The target is a zinc-finger-containing protein from Pseudomonadota: MPVPTACPYCEGPVALVNNREIYGREYGAWPYAYRCAPCDAMVGLHPATDLPLGTLANKQLRAARAVSKQLFHSVKDRFGFTRSQAYEWLALQMGIPKAECHFGWFDLERCAQAGAVCKEVRRG

The starting binder is a nanobody, numbered sequentially along its chain: EVQLVESGGGLVQAGGSLRLSCAASGSILSSNVVGWYRQAPGKQRVVVASIAPDGSTLYSNSVKGRFTISRDNAKNTVYLQMNSLKPEDTAVYYCWLLSKSGTSYWGQGTQVTVSS

Co-folded model of the target and the binder:
Amino acid sequence: MPVPTACPYCEGPVALVNNREIYGREYGAWPYAYRCAPCDAMVGLHPATDLPLGTLANKQLRAARAVSKQLFHSVKDRFGFTRSQAYEWLALQMGIPKAECHFGWFDLERCAQAGAVCKEVRRG
Amino acid sequence: EVQLVESGGGLVQAGGSLRLSCAASGSILSSNVVGWYRQAPGKQRVVVASIAPDGSTLYSNSVKGRFTISRDNAKNTVYLQMNSLKPEDTAVYYCWLLSKSGTSYWGQGTQVTVSS
């Protein structure tokens, strides 16, 4: 993902911050995030890099990504998928390339789609 | 090389039953996720059922209670027992193997047609 220079919600500046500014204490071994404070939009970084883990996300999108990812992990764990197997399965269910199947890249529509396909299956 | 060969498709009346078989090359079923996908004309390929190495099964909501997936490791074969068939079950059914590395392998497909 390219380094964000403008917020997708307000087009304002995006700052690189230590995540203690968000949470009150440092979390993780690479405690940085890109943030637009007015929109409360943020994204973490790949460790030891300045590369974002995904697209900048406001509270609504972060919640949608978290909920859909939780449903996905529930499927992965209940069916005994490896991480790679789970993502191949999800990409097939969504009809998207595996290379595009990253929750950090999903917009609201893809989050909803991912959640729906995870709800369409159950253990026998 | 992974080879998957489906059989057992055909024409059947609504309410009827069919049993699909998928013979796999080598002893690959016991260590991988295997299953069935189907594709109706003009639609994308969708999951029907799958079975993991530990015997855990996953079914789409549209077939649960009517279809049963099973595996015979000695014969290196996976089965789909399809009961209470409906016209909307009409599709090409594909055997599917998912390796631990996340690579999909597909059979050639077998046609199932359910007449009303």
């Amino acid at each position: 993902m390219p380094v964000p220079t403008a917020c997708p919600y307000c087009e304002g500046p995006v700052a690189l911050v230590n995540n203690r500014e968000i949470y009150g204490r440092e979390y993780g071994a690479w405690p940085y995030a890109y943030r637009c404070a007015p929109c409360d939009a943020m994204v973490g970084l790949h460790p030891a890099t300045d590369l974002p883990l995904g697209t900048l996300a406001n509270k609504q999108l972060r919640a949608a990504r978290a909920v859909s990812k939780q449903l996905f992990h529930s499927v992965k764990d209940r069916f005994g998928f490896t991480r790679s197997q789970a993502y191949e399965w999800l990409a097939l269910q969504m009809g998207i390339p595996k290379a595009e199947c990253h929750f950090g890249w999903f917009d609201l529509e893809r989050c909803a789609q991912a959640g729906a396909v995870c709800k369409e299956v159950r253990r026998g | 090389e992974v080879q998957l060969v489906e059989s057992g498709g055909g024409l059947v009346q609504a309410g009827g039953s069919l049993r699909l078989s998928c013979a796999a090359s080598g002893s690959i079923l016991s260590s991988n996720v295997v299953g069935w996908y189907r594709q109706a004309p003009g639609k994308q390929r969708v999951v029907v059922a799958s079975i993991a190495p530990d015997g855990s099964t996953l079914y789409s909501n549209s077939v649960k209670g009517r279809f049963t997936i099973s595996r015979d490791n000695a014969k290196n074969t996976v089965y789909l027992q399809m009961n209470s068939l409906k016209p909307e079950d009409t599709a090409v059914y594909y055997c599917w193997l998912l390796s631990k590395s996340g690579t999909s392998y597909w059979g050639q497909g077998t046609q199932v047609t359910v007449s009303s």

All structures and binding outcomes here are computational predictions, and none has been measured.

We begin with p.Leu58Tyr + p.Ser99Tyr, which is predicted to destabilize the complex severely. In the starting nanobody, our template for now, Leu58 of CDR2 rests against the target's Phe79 and Val121, and Ser99 of CDR3 hydrogen-bonds through its backbone to the target's Gln85. With both tyrosines in, no reliable binding mode emerges. A large ring may crowd either site, but we cannot tell which, and we keep neither substitution.

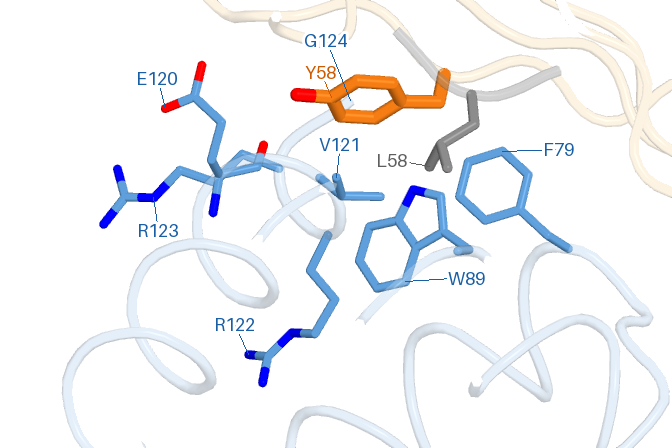
Binder substitution p.Leu58Tyr, old side chain gray and new orange, with target residues including Phe79 and Val121 in blue. Dashes in these pictures mark polar contacts in a single prediction; the text counts only contacts that most of the models share.

The design p.Leu58Gly + p.Lys100Leu also underperforms badly in silico, and its placement on the target is uncertain. Lys100 in CDR3 bonds to the target's Thr82 through its backbone, which leucine could in principle do too. Glycine at 58, however, removes the whole side chain that meets Phe79 and Val121. That makes it the likelier cause, although the pair does not prove it.

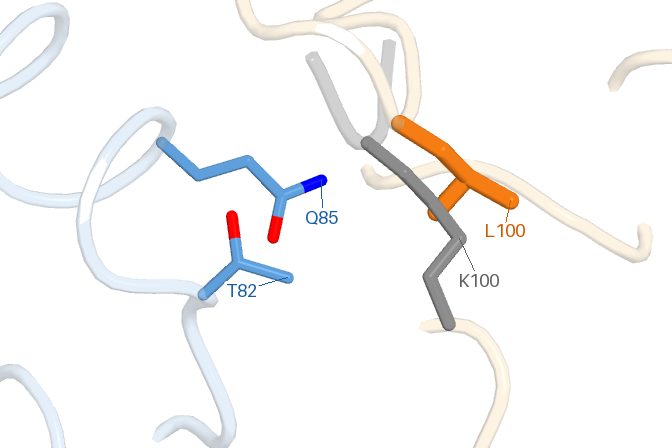
Substitution p.Lys100Leu near target Thr82 and Gln85, with the variant laid onto the template's pose.

Next, p.Leu29Val + p.Thr57Leu + p.Tyr59Ser is predicted to be advantageous. Position 29 in CDR1 makes no lasting contact before or after. In CDR2, Leu57 keeps threonine's main-chain hydrogen bond with the target's terminal Gly124 and adds packing against it. Ser59 keeps the main-chain bond with target Arg122 but gives up tyrosine's contact with Gly124, and the binder's Lys64 loses its bond to the backbone of target Arg123. Leucine's new packing may outweigh these losses, though no substitution is isolated. All three enter the template.

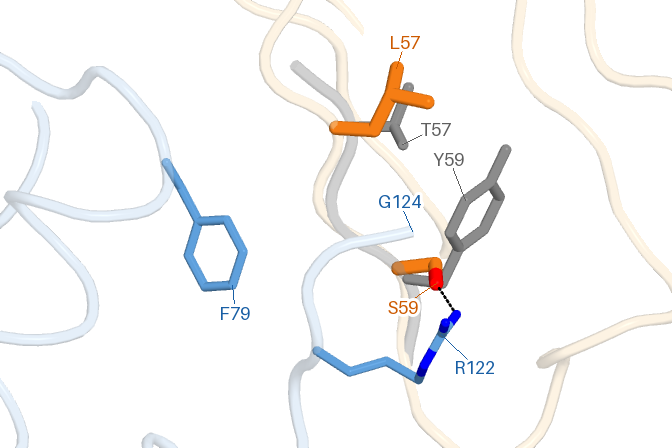
Substitutions p.Tyr59Ser and p.Thr57Leu with target Phe79, Arg122 and Gly124.

On that background, p.Leu58Tyr + p.Ser59Pro + p.Gly102Arg is predicted to be highly damaging. The model cannot settle on a pose, and each substitution is a suspect. Tyrosine replaces a leucine that now touches the target's Phe79, Phe81 and Val121. Proline has no amide hydrogen and restricts the main chain, just where Ser59 pairs with Arg122. Arginine brings bulk and positive charge to CDR3, where the backbone of Gly102 bonds to the target's positively charged Lys98.

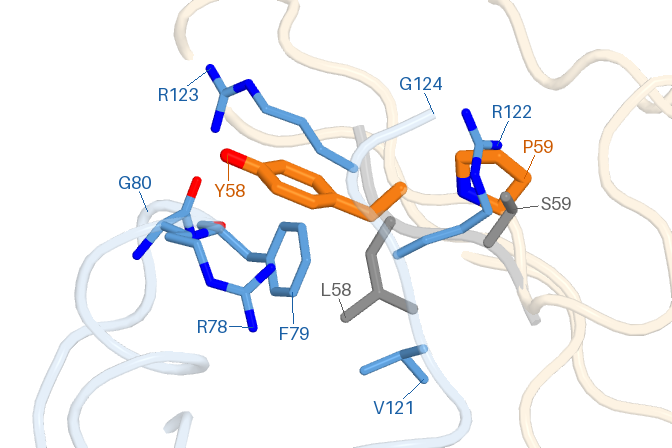
Substitutions p.Leu58Tyr and p.Ser59Pro, laid onto the template's pose, near target Phe79, Val121 and Arg122.

With p.Ala52Asn + p.Ser59Phe, we have a design predicted to stabilize the complex. Ala52 in CDR2 only grazes the target's Phe79 and Gly80, whereas asparagine, with its longer polar side chain, makes a hydrogen bond to the backbone of Phe79. Phe59 preserves the pairing with Arg122 and restores an aromatic ring against Gly124. The binder's Ser56 loses its packing on Phe79. Either new contact could explain the gain, and we carry both substitutions forward.

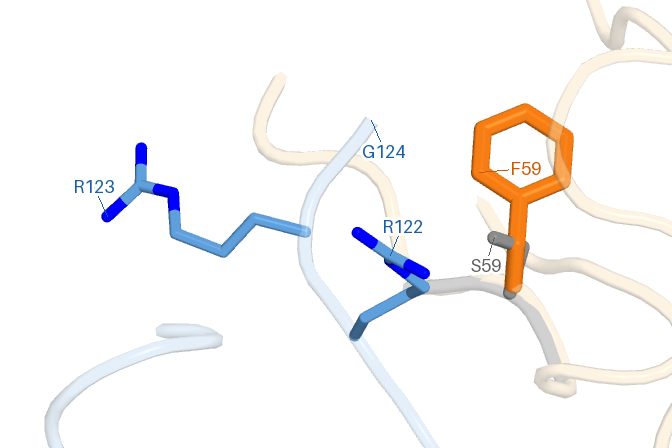
Substitution p.Ser59Phe beside target Arg122, Arg123 and Gly124.

Now take p.Val33Thr + p.Phe59Asp, which falls far below the template in silico. Val33 in CDR1 lies against the target's Phe81, while threonine merely brushes Phe81 and Trp89. Asp59 forms a salt bridge with Arg122, but it loses phenylalanine's main-chain bond and packing, and the nanobody shifts. The binder's Leu57 now pairs with Arg122 instead of Gly124. Asn52 trades its hydrogen bond to Phe79 for packing, and framework Gln44 loses its bond to the backbone of target Gln93. A salt bridge apparently cannot pay for so much rearrangement.

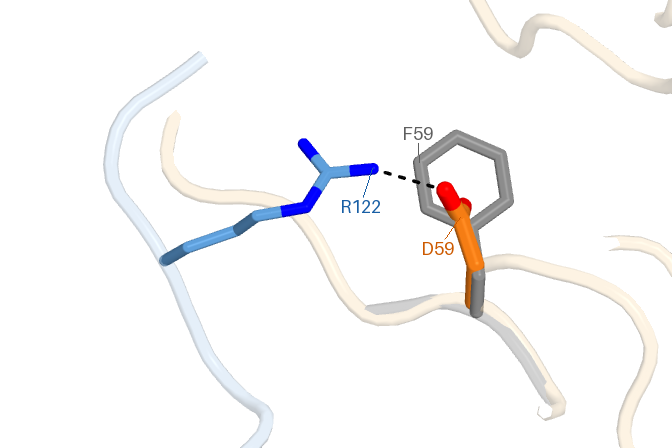
Substitution p.Phe59Asp and target Arg122, with the old binder laid onto the new pose.

The pair p.Leu57Asp + p.Leu58Gln is predicted to be strongly destabilizing and yields no trustworthy complex. Leucine packs on Gly124 at the first position, and on Phe79, Phe81 and Val121 at the second. Both sites become polar at once. Burying a polar group means stripping away its water, and nonpolar neighbors offer little in return, which may explain the result.

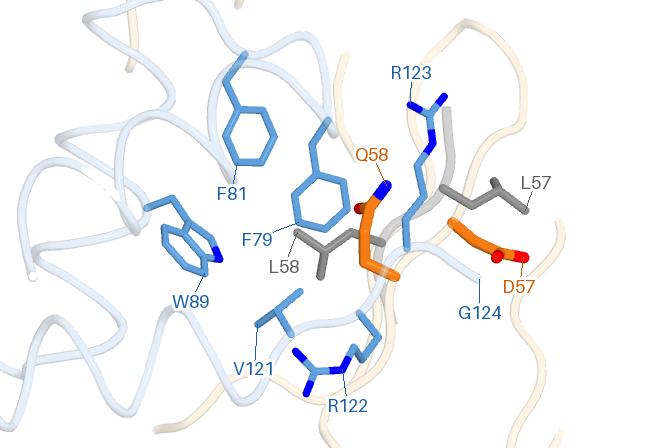
Substitutions p.Leu58Gln and p.Leu57Asp among target residues including Phe79, Phe81, Val121 and Gly124.

Position 33 returns in p.Val33Thr + p.Ser101Gly, which is predicted to be tolerated, with no real gain. This time Thr33 exchanges valine's packing on Phe81 for a hydrogen bond to Gln85, and Leu57 loses its bond with Gly124. Position 101 in CDR3 only skims the target's Ser84 and Lys98 with either residue. The template stands, but since Thr33 is acceptable here, we can infer that Asp59 was probably the main trouble in the earlier pair.

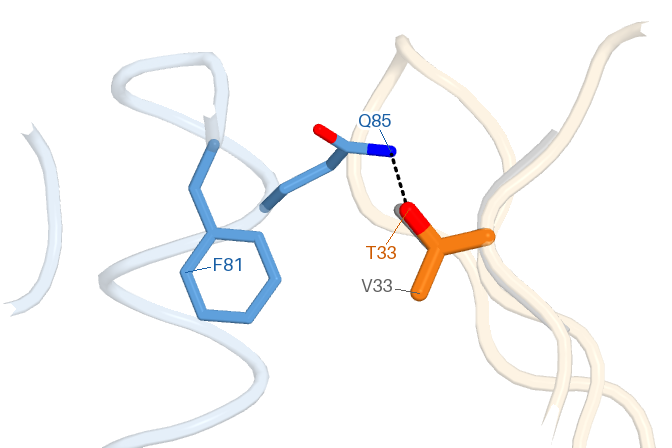
Substitution p.Val33Thr with target Phe81 and Gln85.

On its own, p.Lys100Thr performs about level with the template in silico. Threonine makes the same backbone hydrogen bond to Thr82 as lysine. Because the contact belongs to the main chain, lysine's length and charge appear dispensable. With nothing gained, Lys100 stays.

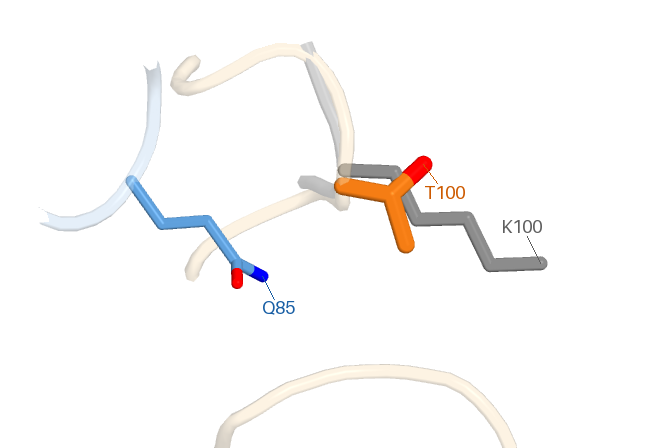
Substitution p.Lys100Thr near target Gln85.

Another single substitution, p.Ser56Thr, outperforms the template in silico. Serine at this CDR2 position hardly reaches the target's Phe79, and threonine packs against it. Threonine is serine plus a methyl group, so the likely explanation is a little more nonpolar surface against an aromatic residue. Here the credit belongs to one substitution, and Thr56 joins the template.

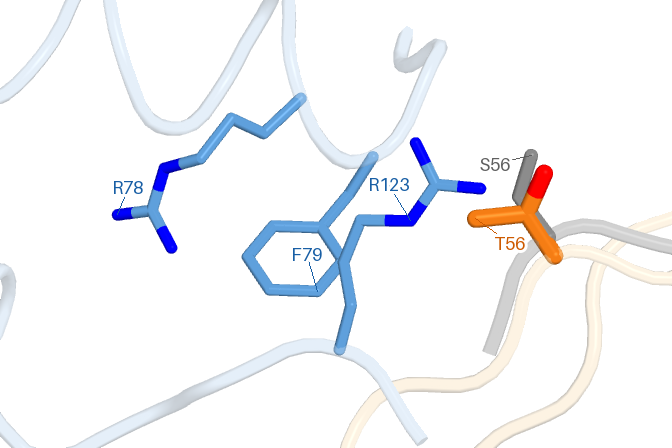
Substitution p.Ser56Thr with target Arg78, Phe79 and Arg123.

One residue along, p.Leu57Tyr is predicted to be damaging, though less so than the setbacks we have seen. Tyrosine keeps both the main-chain bond with Gly124 and the packing against it, so the contacts do not explain the decline. We retain leucine.

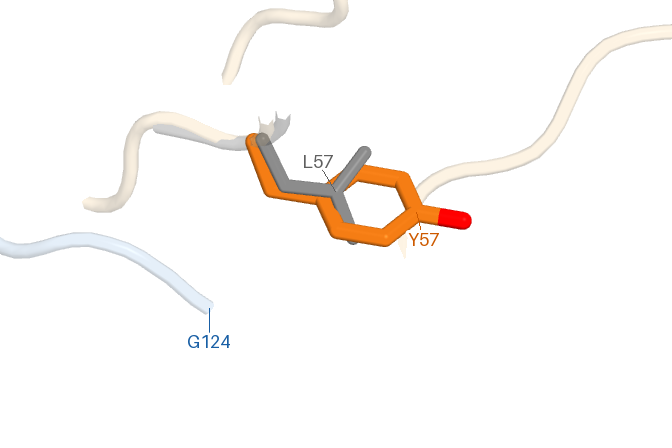
Substitution p.Leu57Tyr beside target Gly124.

The substitution p.Leu58Asn is predicted to destabilize the complex drastically, leaving no dependable pose. This time position 58 changes alone. Asparagine is close to leucine in size, but it offers a polar amide to the hydrophobic patch of Phe79, Phe81 and Val121. We can infer that this site needs a well-fitting nonpolar side chain. That agrees with the tyrosine, glycine and glutamine designs, although those carried other substitutions too.

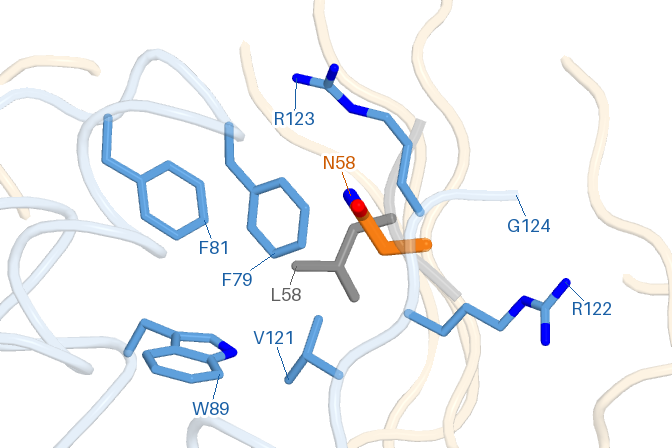
Substitution p.Leu58Asn among target residues including Phe79, Phe81, Trp89 and Val121.

Back in CDR1, p.Val33Ile is predicted to be neutral. Isoleucine sits against Phe81 as valine does, while the binder's Leu98 loses its backbone bond to Gln85. There seems to be room for the extra carbon but no net reward, so Val33 remains.

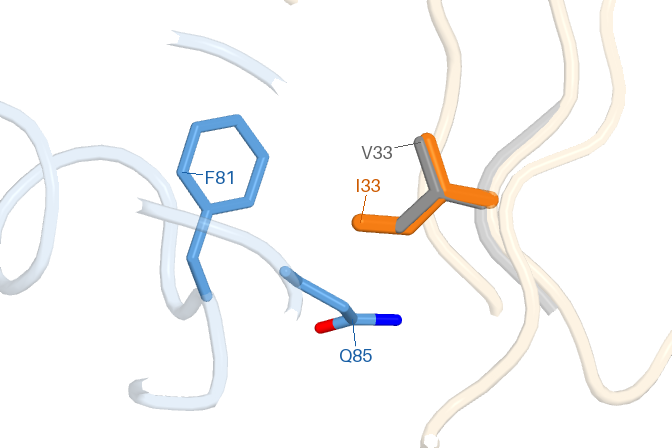
Substitution p.Val33Ile with target Phe81 and Gln85.

For p.Ile28Ser + p.Ser99Thr + p.Lys100Thr, the prediction is again little change. Position 28 in CDR1 has no consistent contact as either isoleucine or serine. Thr99 and Thr100 preserve the backbone bonds to Gln85 and Thr82, respectively. This stretch of CDR3 seems to accept modest side chains while its main chain stays in place. The template is unchanged.

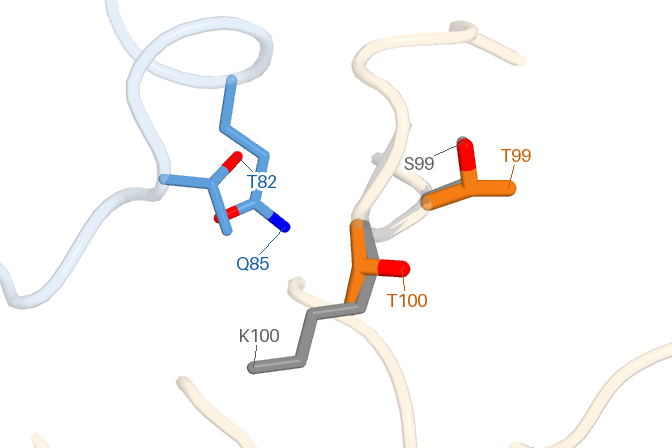
Substitutions p.Lys100Thr and p.Ser99Thr with target Thr82 and Gln85.

The combination p.Leu57Trp + p.Ser99Ala + p.Gly102Glu underperforms by a wide margin in silico. No convincing pose survives, so we know only the old contacts, with Gly124, Gln85 and Lys98 in that order. Tryptophan is larger still than the tyrosine that fared poorly at 57, and alanine removes the hydroxyl at 99. Glutamate might seem a good partner for Lys98, but it replaces a glycine whose flexibility may shape the loop. We cannot divide the blame.

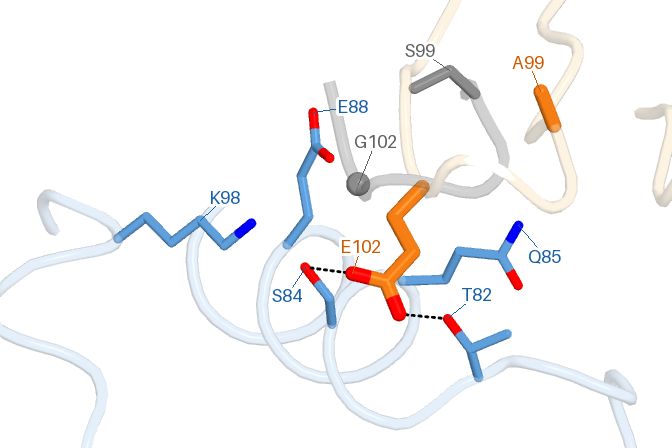
Substitutions p.Gly102Glu and p.Ser99Ala near target Thr82, Gln85, Glu88 and Lys98.

By itself, p.Asn52Gly is predicted to be very damaging, and the model no longer places the nanobody with confidence. Glycine removes the side chain from the residue that bonds to the backbone of Phe79. Yet earlier templates held their pose with alanine and no such bond, so losing the bond is probably only part of the story. Glycine may also loosen CDR2 or leave a gap.

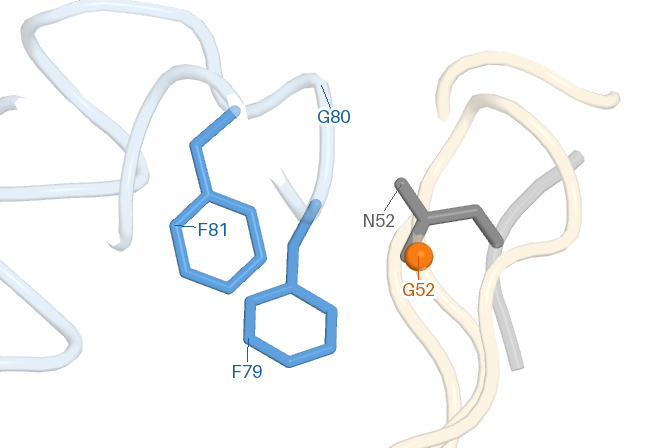
Substitution p.Asn52Gly beside target Phe79, Gly80 and Phe81.

With p.Gly102Gln + p.Ser104Lys, the complex is predicted to be greatly destabilized, again without a credible pose. In the template's CDR3, Gly102 bonds to Lys98 and Ser104 to the target's Glu88. Lysine would complement that glutamate in charge, but it may be too long for serine's place. Every design replacing Gly102 has fared very poorly, whether the new residue is positive, negative or neutral. That suggests a need for glycine, though it is never tested alone.

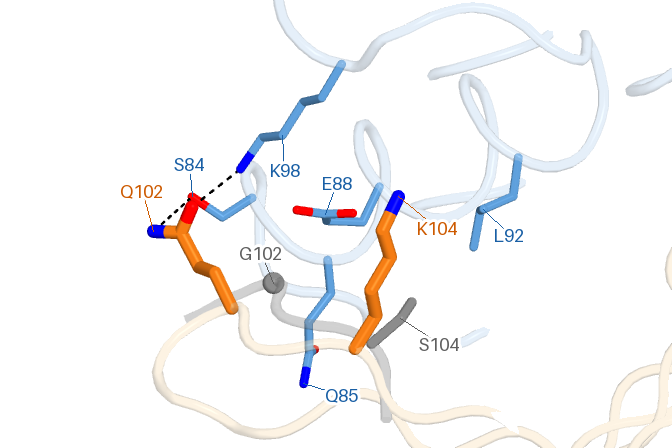
Substitutions p.Gly102Gln and p.Ser104Lys near target Gln85, Glu88 and Lys98.

The best design overall is therefore the template carrying p.Leu29Val + p.Ala52Asn + p.Ser56Thr + p.Thr57Leu + p.Tyr59Phe. It far outperforms the starting nanobody in silico, with a confidently modelled interface, and this is its sequence: EVQLVESGGGLVQAGGSLRLSCAASGSIVSSNVVGWYRQAPGKQRVVVASINPDGTLLFSNSVKGRFTISRDNAKNTVYLQMNSLKPEDTAVYYCWLLSKSGTSYWGQGTQVTVSS

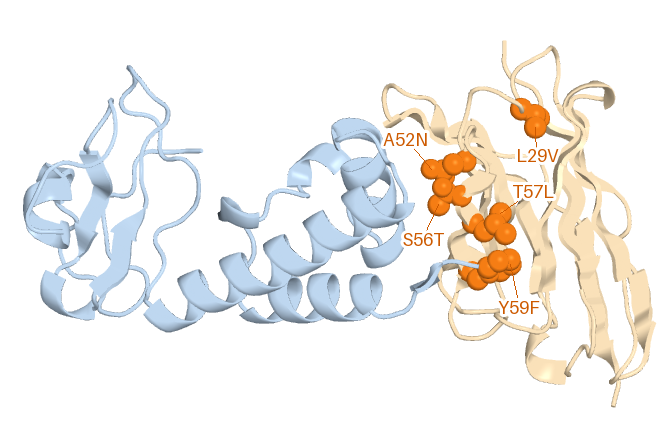
The whole complex, target pale blue and binder pale orange, with side chains that differ from the start as orange spheres.

So what does this target want? The predictions favor a CDR2 fitted closely around the target's Phe79. That means leucine at binder position 58 against Phe79, Phe81 and Val121, asparagine at 52 bonding to the backbone of Phe79, and threonine at 56 packing against that residue. A compact side chain at 33 serves beside Phe81. Positions 57 and 59 pair through their main chains with Gly124 and Arg122, and do best with leucine and phenylalanine.

In CDR3, the predictions favor preserving the backbone bonds from positions 98 to 100 to the target's Gln85 and Thr82, and probably keeping Gly102 and Ser104 for Lys98 and Glu88. Other contacts persist but are never varied. The binder's Asn61 and Lys64 engage the target between Lys119 and Arg123, while Tyr37, Gln44, Val47, Trp96 and Trp106 cover its Leu92 and Gln93.

The clearest things to avoid are a polar residue at 58, glycine at 52 and tyrosine at 57. Proline or aspartate at 59 also looks risky, as does adding a charge simply because its opposite lies nearby. The predictions favor modest additions that improve the fit while leaving the main-chain pairing intact.